The surface this binder covers has two parts: a helical face with both greasy and polar side chains, and an adjoining beta strand whose backbone edge is open for pairing. It belongs to a Phd/YefM family antitoxin of a type II toxin-antitoxin system from Pseudomonadota, possibly just one domain of that protein. Structures and binding effects here are all computed, not measured.

Target sequence: PRKTQTLESDHWTVAGAKARLSEVIERAQSDPQIITRHGKPSVVMVSAQEWARKTVRKGTLAEFLMASP

Starting minibinder, 94 residues: EEEEEAEASEEEAKEAKEEAEEFIEELEKEAKKNKKKLKKAGKDDAAKAIDDMDFDALKKWIKNPSSSRFFVVIPLPDENGKFFVVVIAFYPPS

Predicted complex (target, then binder):
Amino acid sequence: PRKTQTLESDHWTVAGAKARLSEVIERAQSDPQIITRHGKPSVVMVSAQEWARKTVRKGTLAEFLMASP
Amino acid sequence: EEEEEAEASEEEAKEAKEEAEEFIEELEKEAKKNKKKLKKAGKDDAAKAIDDMDFDALKKWIKNPSSSRFFVVIPLPDENGKFFVVVIAFYPPS
Repeated sequence: PRKTQTLESDHWTVAGAKARLSEVIERAQSDPQIITRHGKPSVVMVSAQEWARKTVRKGTLAEFLMASP
Repeated sequence: EEEEEAEASEEEAKEAKEEAEEFIEELEKEAKKNKKKLKKAGKDDAAKAIDDMDFDALKKWIKNPSSSRFFVVIPLPDENGKFFVVVIAFYPPS
């Protein structure tokens, strides 16, 4: 795995997101934020505005929120 | 000493749960700060919605996660006197 503790703009480790939680939440206003542990999603944050915009593609966001590994 | 493999696997599961618990505590602190900001901006209905969030249920869930995700909805101020809502989905740590 090439992934490290620090991910690009919309992916975070759990530790990184905890340390910068207010920043992660602020970024969720514009883009979904994905917090991973060992490459698996642990927490996902999505603004309702971005959620509504993405549901224009019918079912995509609802499937994303309801999906589980 | 020959138990290290089993204990390492158990320790990893314990670490995942502890990490999630600490994250949830930080999230609760952040939600309380946002409640104060919303009240200051005159958004009492949005601030009251934070009181309706069941952080106690979330803390119980993370201690014994089901196979289902847990959702929290948090209104947040946007600095212009309005607010936005963030949906937060917690995945079981497994």

In the starting model, the binder's second strand pairs with the target's strand, while its first helix sets Phe23 against target Ala17, Lys18, Leu21, Ile35, Val43 and Met45. Each mutant is made from, and compared with, the baseline, meaning the best design so far. Only an improvement is carried forward.

If Phe71Glu were made, would binding to the target suffer?

Prediction: No, it would hold steady. Phe71, on the binder's first strand, has no lasting target contact. The glutamate rests against target Trp51, as binder Arg69 and Ala89 now do, but binder Tyr91 leaves target Pro41, and no net benefit emerges.

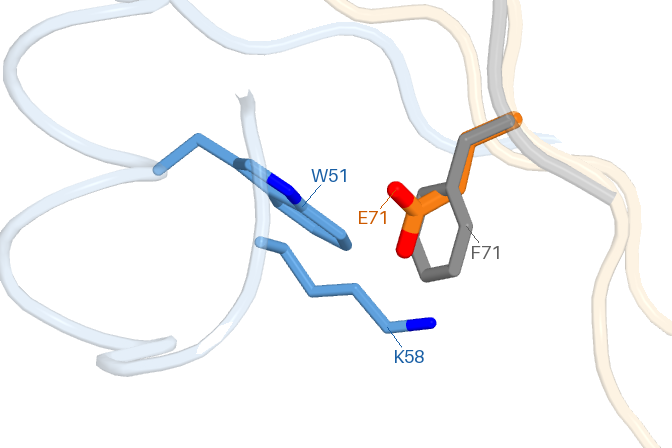
Phe71Glu with target Trp51 and Lys58, the old side chain in gray, the new one in orange and target residues in blue. Only one of the repeated predictions is pictured each time, with dashes for its possible hydrogen bonds; the text counts only contacts that most of the models share.

How would Phe23Arg change the interaction with the target?

Prediction: It would weaken it greatly. The phenylalanine ring lies on a largely hydrophobic patch spanning the target's helix and strands. With arginine, no reliable bound arrangement is found, probably because a charge is costly to bury there.

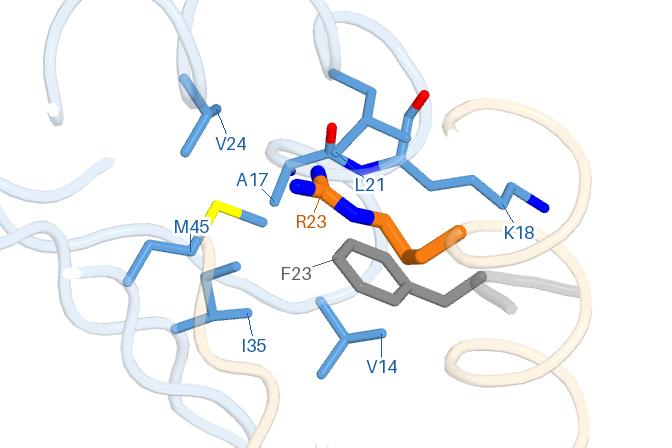
Phe23Arg with target residues including Lys18, Leu21, Ile35 and Met45.

With Ala89Val, would the binder hold the target more firmly?

Prediction: No, about as firmly as before. Either residue makes a backbone hydrogen bond with target Val44, and the larger side chain adds no steady contact.

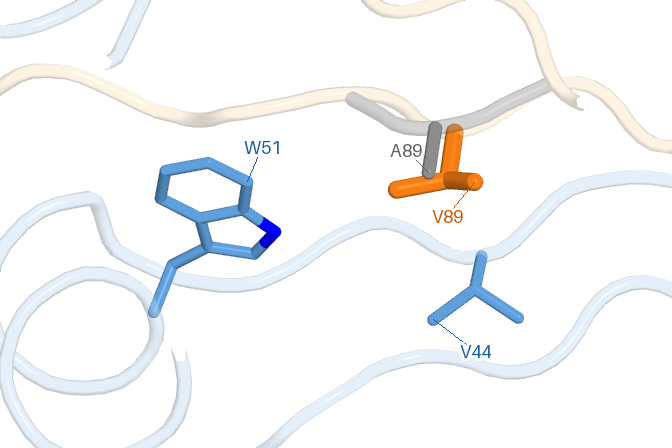
Ala89Val with target Val44 and Trp51.

If Ile88Glu were made, would binding suffer?

Prediction: Yes, severely. Ile88, on the pairing strand, presses against target Met45, and the mutant cannot be placed on the target with confidence. A carboxylate is presumably a poor partner for that nonpolar side chain.

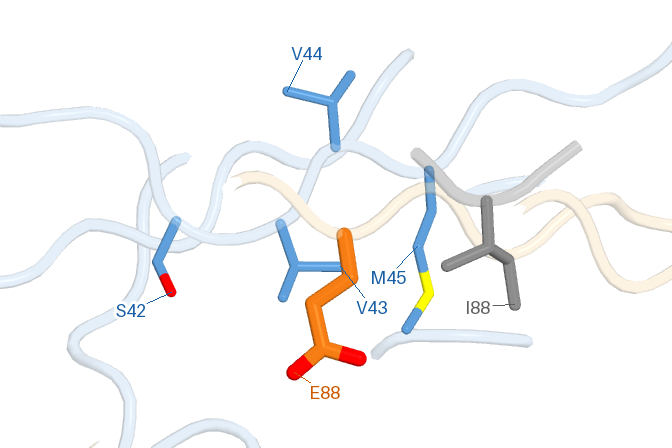
Ile88Glu with target Ser42, Val43, Val44 and Met45.

How would Leu76Ile change the interaction?

Prediction: It likely wouldn't change its strength. This first-strand position loses its contact with target Ile25, and the binder shifts. New contacts, such as a hydrogen bond from binder Asp78 to target Gln29, may offset the losses, which include those of binder Phe23 with target Ala17 and Met45.

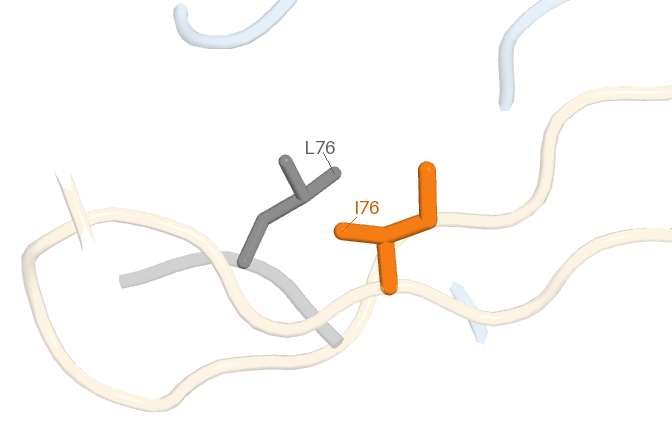
Leu76Ile, with no target residue near enough to draw.

Would Ser94Glu give the binder a firmer hold?

Prediction: No, about the same hold. The serine at the binder's tail only grazes target Lys40, and the glutamate finds no regular partner despite its complementary charge.

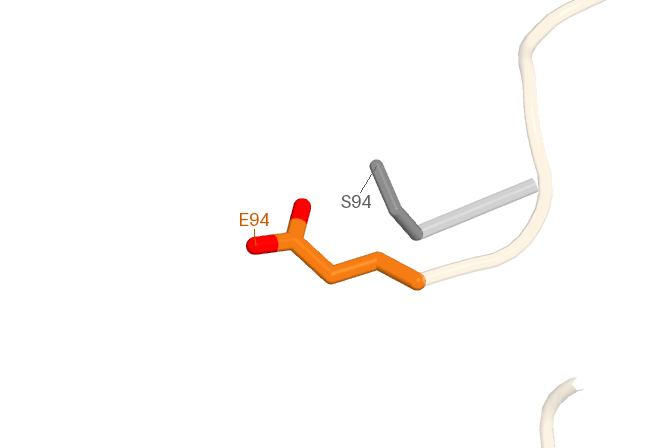
Ser94Glu, with no target residue within drawing range.

If Phe23Glu were made, would binding to the target suffer?

Prediction: Yes, it would suffer. The ring's hydrophobic contacts give way to a salt bridge with target Arg37 and a hydrogen bond with target Ser42. The binder shifts, and its helix loses contacts with target Val14 and His38. Since both charges fare worse at position 23, nonpolar packing seems to be what matters there.

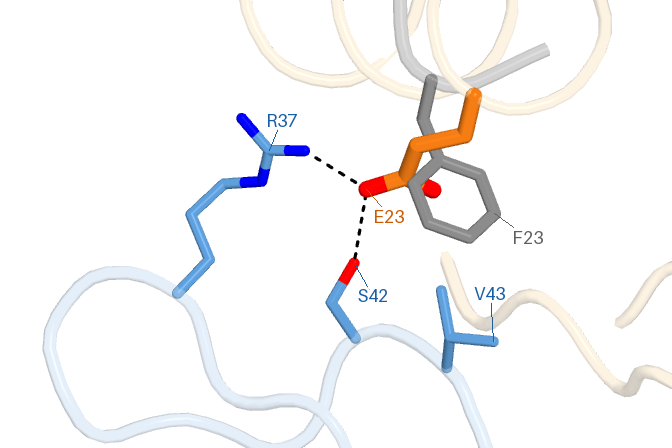
Phe23Glu with target Arg37, Ser42 and Val43.

What would Val86Tyr do to the interaction?

Prediction: It would weaken it sharply. Val86, on the pairing strand, fits against target Ala28 and Met45, whereas the tyrosine mutant yields no trustworthy complex. The likely cause is a ring too large for the space.

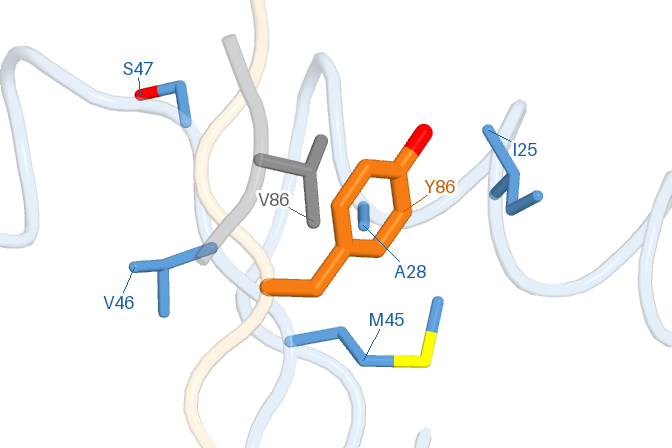
Val86Tyr with target residues including Ile25, Ala28 and Met45.

With Val87Ile, would the binder hold on more firmly?

Prediction: Yes, more firmly. Valine pairs its backbone with target Val46 and leans on target Trp51. Isoleucine keeps the Trp51 contact but pairs with target Val44 instead, and packs against it too. The strand has thus slid by two residues, a step that keeps each side chain on the same face of the sheet.

Binder Phe83 now pairs with target Ala48, and binder Asp78 and Lys82 form hydrogen bonds with target Gln29. Some packing is lost, including that of binder Leu76 on target Ile25. The extra carbon may favor this alignment, so the gain could come from the whole rearrangement. Val87Ile joins the baseline.

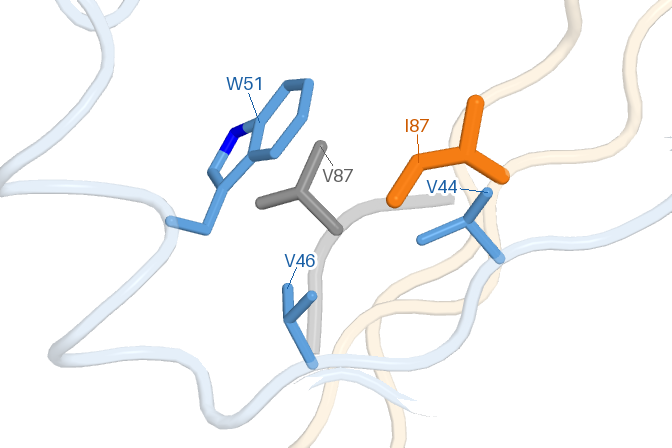
Val87Ile with target Val44, Val46 and Trp51.

If Phe70Trp were added, would binding suffer?

Prediction: No, it would stay level. Neither ring at this first-strand position keeps in touch with the target. Elsewhere, binder Lys82 gains packing against target Gln29, while binder Glu30 loses it against target Leu21.

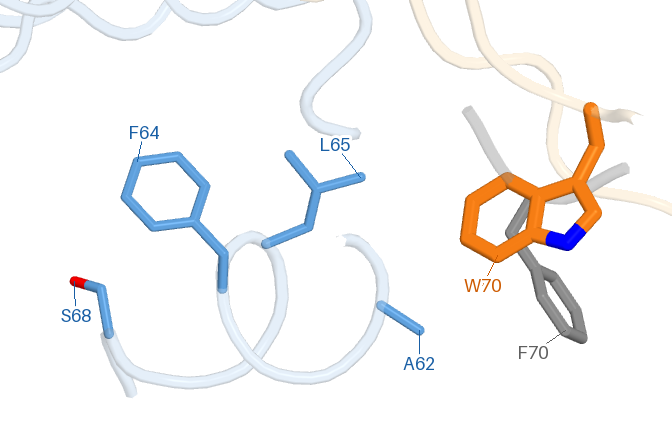
Phe70Trp with target Ala62, Phe64, Leu65 and Ser68.

How would Phe90His change the interaction with the target?

Prediction: It would strengthen it. In the shifted alignment, neither residue at this end of the pairing strand makes a steady target contact. Binder Lys82 gains packing against target Gln29, and binder Tyr91 loses a hydrogen bond to the backbone of target Pro41. The same Lys82 contact appears with Phe70Trp to no advantage, so the contacts do not explain the gain. Phe90His joins Val87Ile in the baseline.

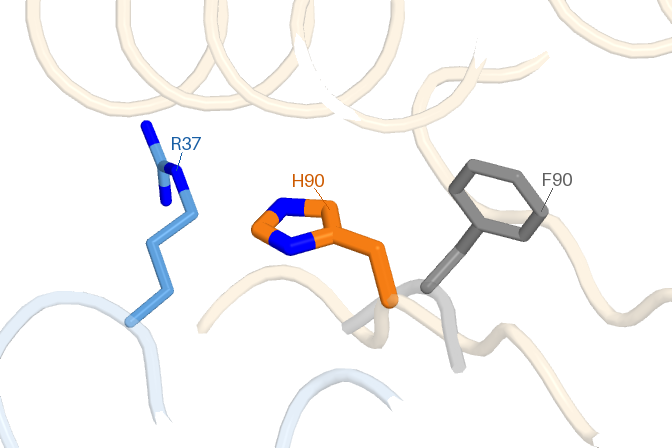
Phe90His with target Arg37.

Would Lys82Arg tighten the binder's grip?

Prediction: No, the grip would be much the same. Arginine, at the start of the pairing strand, lies against target Gln29 as lysine does. A backbone hydrogen bond to that residue disappears without evident cost.

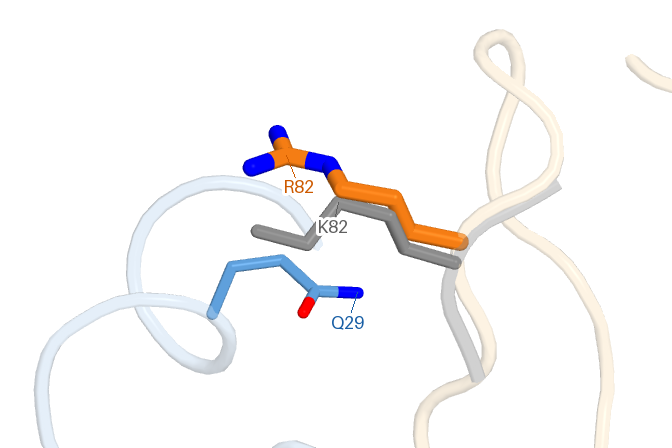
Lys82Arg with target Gln29.

If Asp56Asn were made, would binding suffer?

Prediction: No, it would hold steady. The mutation removes a charge from the binder's third helix, at a spot where neither side chain engages the target.

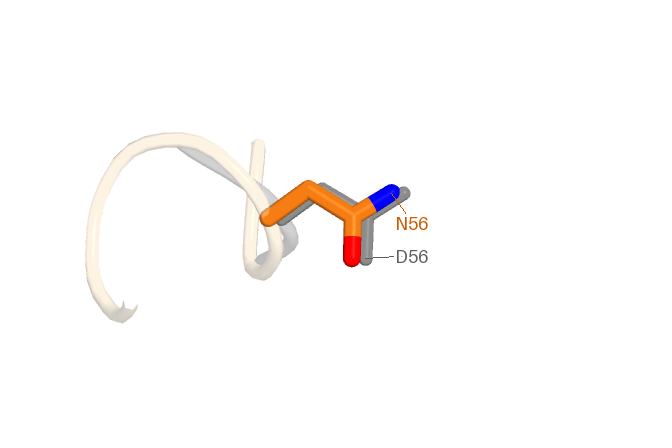
Asp56Asn, with no target residue close enough to show.

How would Phe83Met affect the interaction?

Prediction: It likely wouldn't change it. This strand position meets target Ala48 through a backbone hydrogen bond, which methionine supplies just as phenylalanine does.

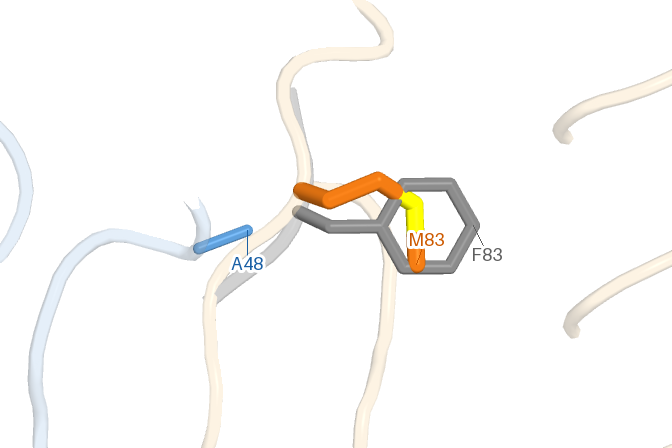
Phe83Met with target Ala48.

With Glu26Asp, would the binder hold the target more firmly?

Prediction: No, about as firmly. On the binder's first helix, glutamate lies against target Lys18, while the shorter aspartate forms a salt bridge with it. Surface salt bridges compete with water, which may be why the trade is even.

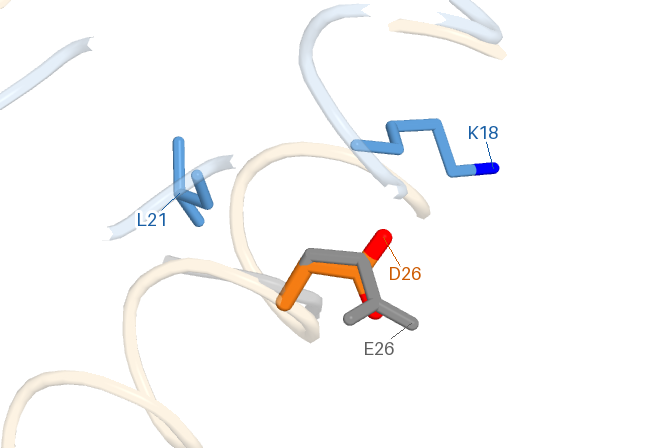
Glu26Asp with target Lys18 and Leu21.

If Ala89His were made, would binding to the target suffer?

Prediction: No, it would be about the same. Position 89 pairs with target Ser42 in this baseline, and histidine preserves that backbone bond. As with valine earlier, the side chain seems to matter little.

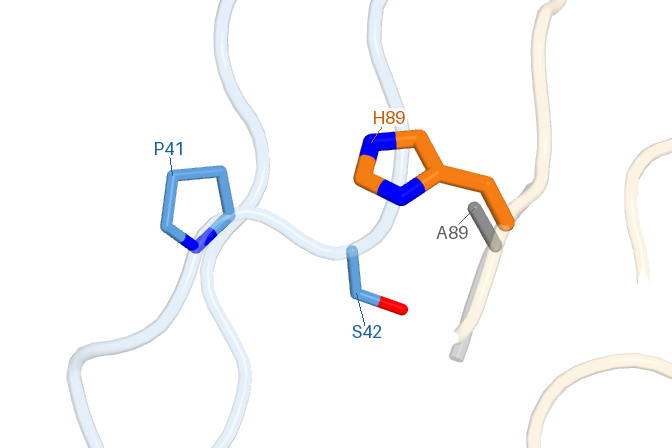
Ala89His with target Pro41 and Ser42.

How would Asp78Glu change the interaction?

Prediction: It would weaken it greatly. Asp78, on the binder's first strand, forms a hydrogen bond with target Gln29, and with glutamate the binder's placement becomes uncertain. The charge is unchanged, so the extra length may be what spoils the local fit.

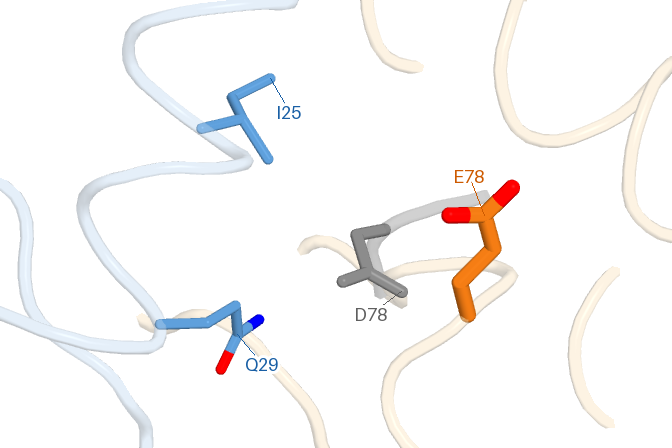
Asp78Glu with target Ile25 and Gln29.

Would Phe84Met make the binder hold on more firmly?

Prediction: No, far less firmly. Both side chains reach from the pairing strand to target Ile25 and Met45, so the contacts alone do not account for the drop. A broad, rigid ring may fill this space better than a flexible chain.

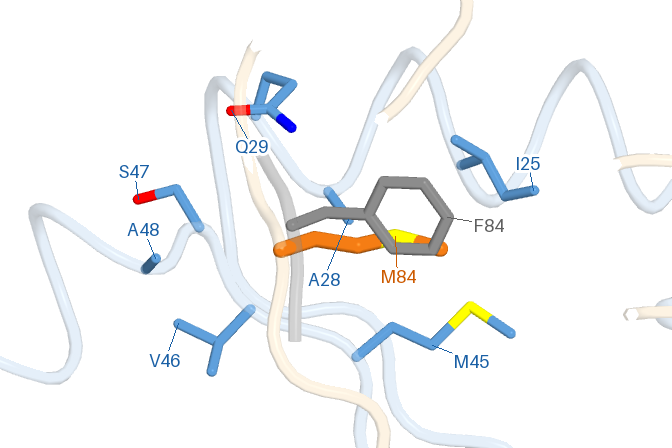
Phe84Met with target residues including Ile25, Ala28 and Met45.

If Glu22Asp were made, would binding suffer?

Prediction: No, it would hold steady. Glu22, on the binder's first helix, forms a salt bridge with target Lys18, which aspartate scarcely reaches. That bridge appears to contribute little by itself.

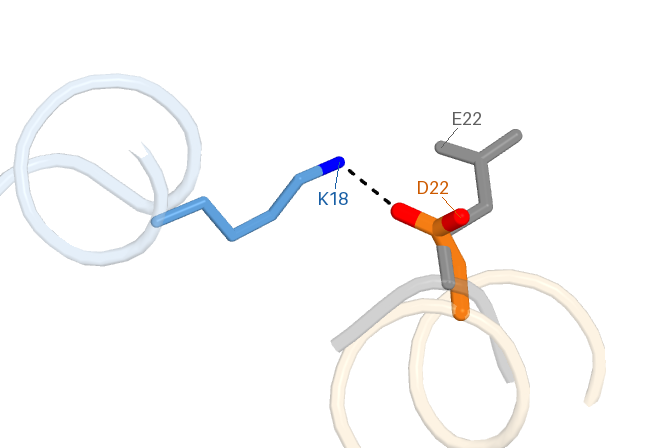
Glu22Asp with target Lys18.

The best design overall carries Val87Ile + Phe90His. It is predicted to bind far better than the starting binder, and its interface is modelled with confidence.

Final sequence: EEEEEAEASEEEAKEAKEEAEEFIEELEKEAKKNKKKLKKAGKDDAAKAIDDMDFDALKKWIKNPSSSRFFVVIPLPDENGKFFVVIIAHYPPS

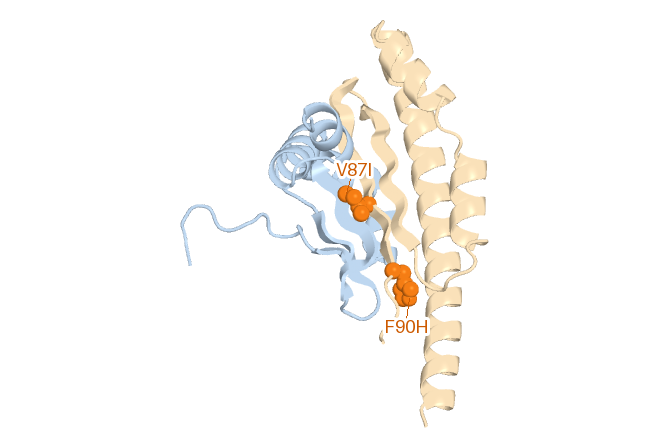
The whole final complex, with the target in pale blue, the binder in pale orange and the side chains that differ from the start as orange spheres.

What does this target want from a binder?

The predictions favor a strand in which binder positions 83, 85, 87 and 89 pair with the backbone of target Ala48, Val46, Val44 and Ser42, respectively. Positions 83 and 89 accept the other side chains tried, while 87 does better with isoleucine than valine, lying against target Val44 and Trp51. Histidine is preferred to phenylalanine at 90, for reasons that remain unclear.

They also favor nonpolar cover where the target's helix meets its sheet: binder Phe23 over target Leu21, Ile35, Val43 and Met45, and binder Phe84 against target Ile25 and Met45. Binder Val86 and Ile88 add branched hydrophobic side chains, though their alternatives were tried only before the strand slid. Among polar contacts, the short Asp78 facing target Gln29 looks worth keeping, whereas the acids facing target Lys18 can each be shortened.

The changes to avoid, by these predictions, are a charge at 23, an acid at 88, a bulky ring at 86, a flexible chain in place of the ring at 84, and a longer acid at 78.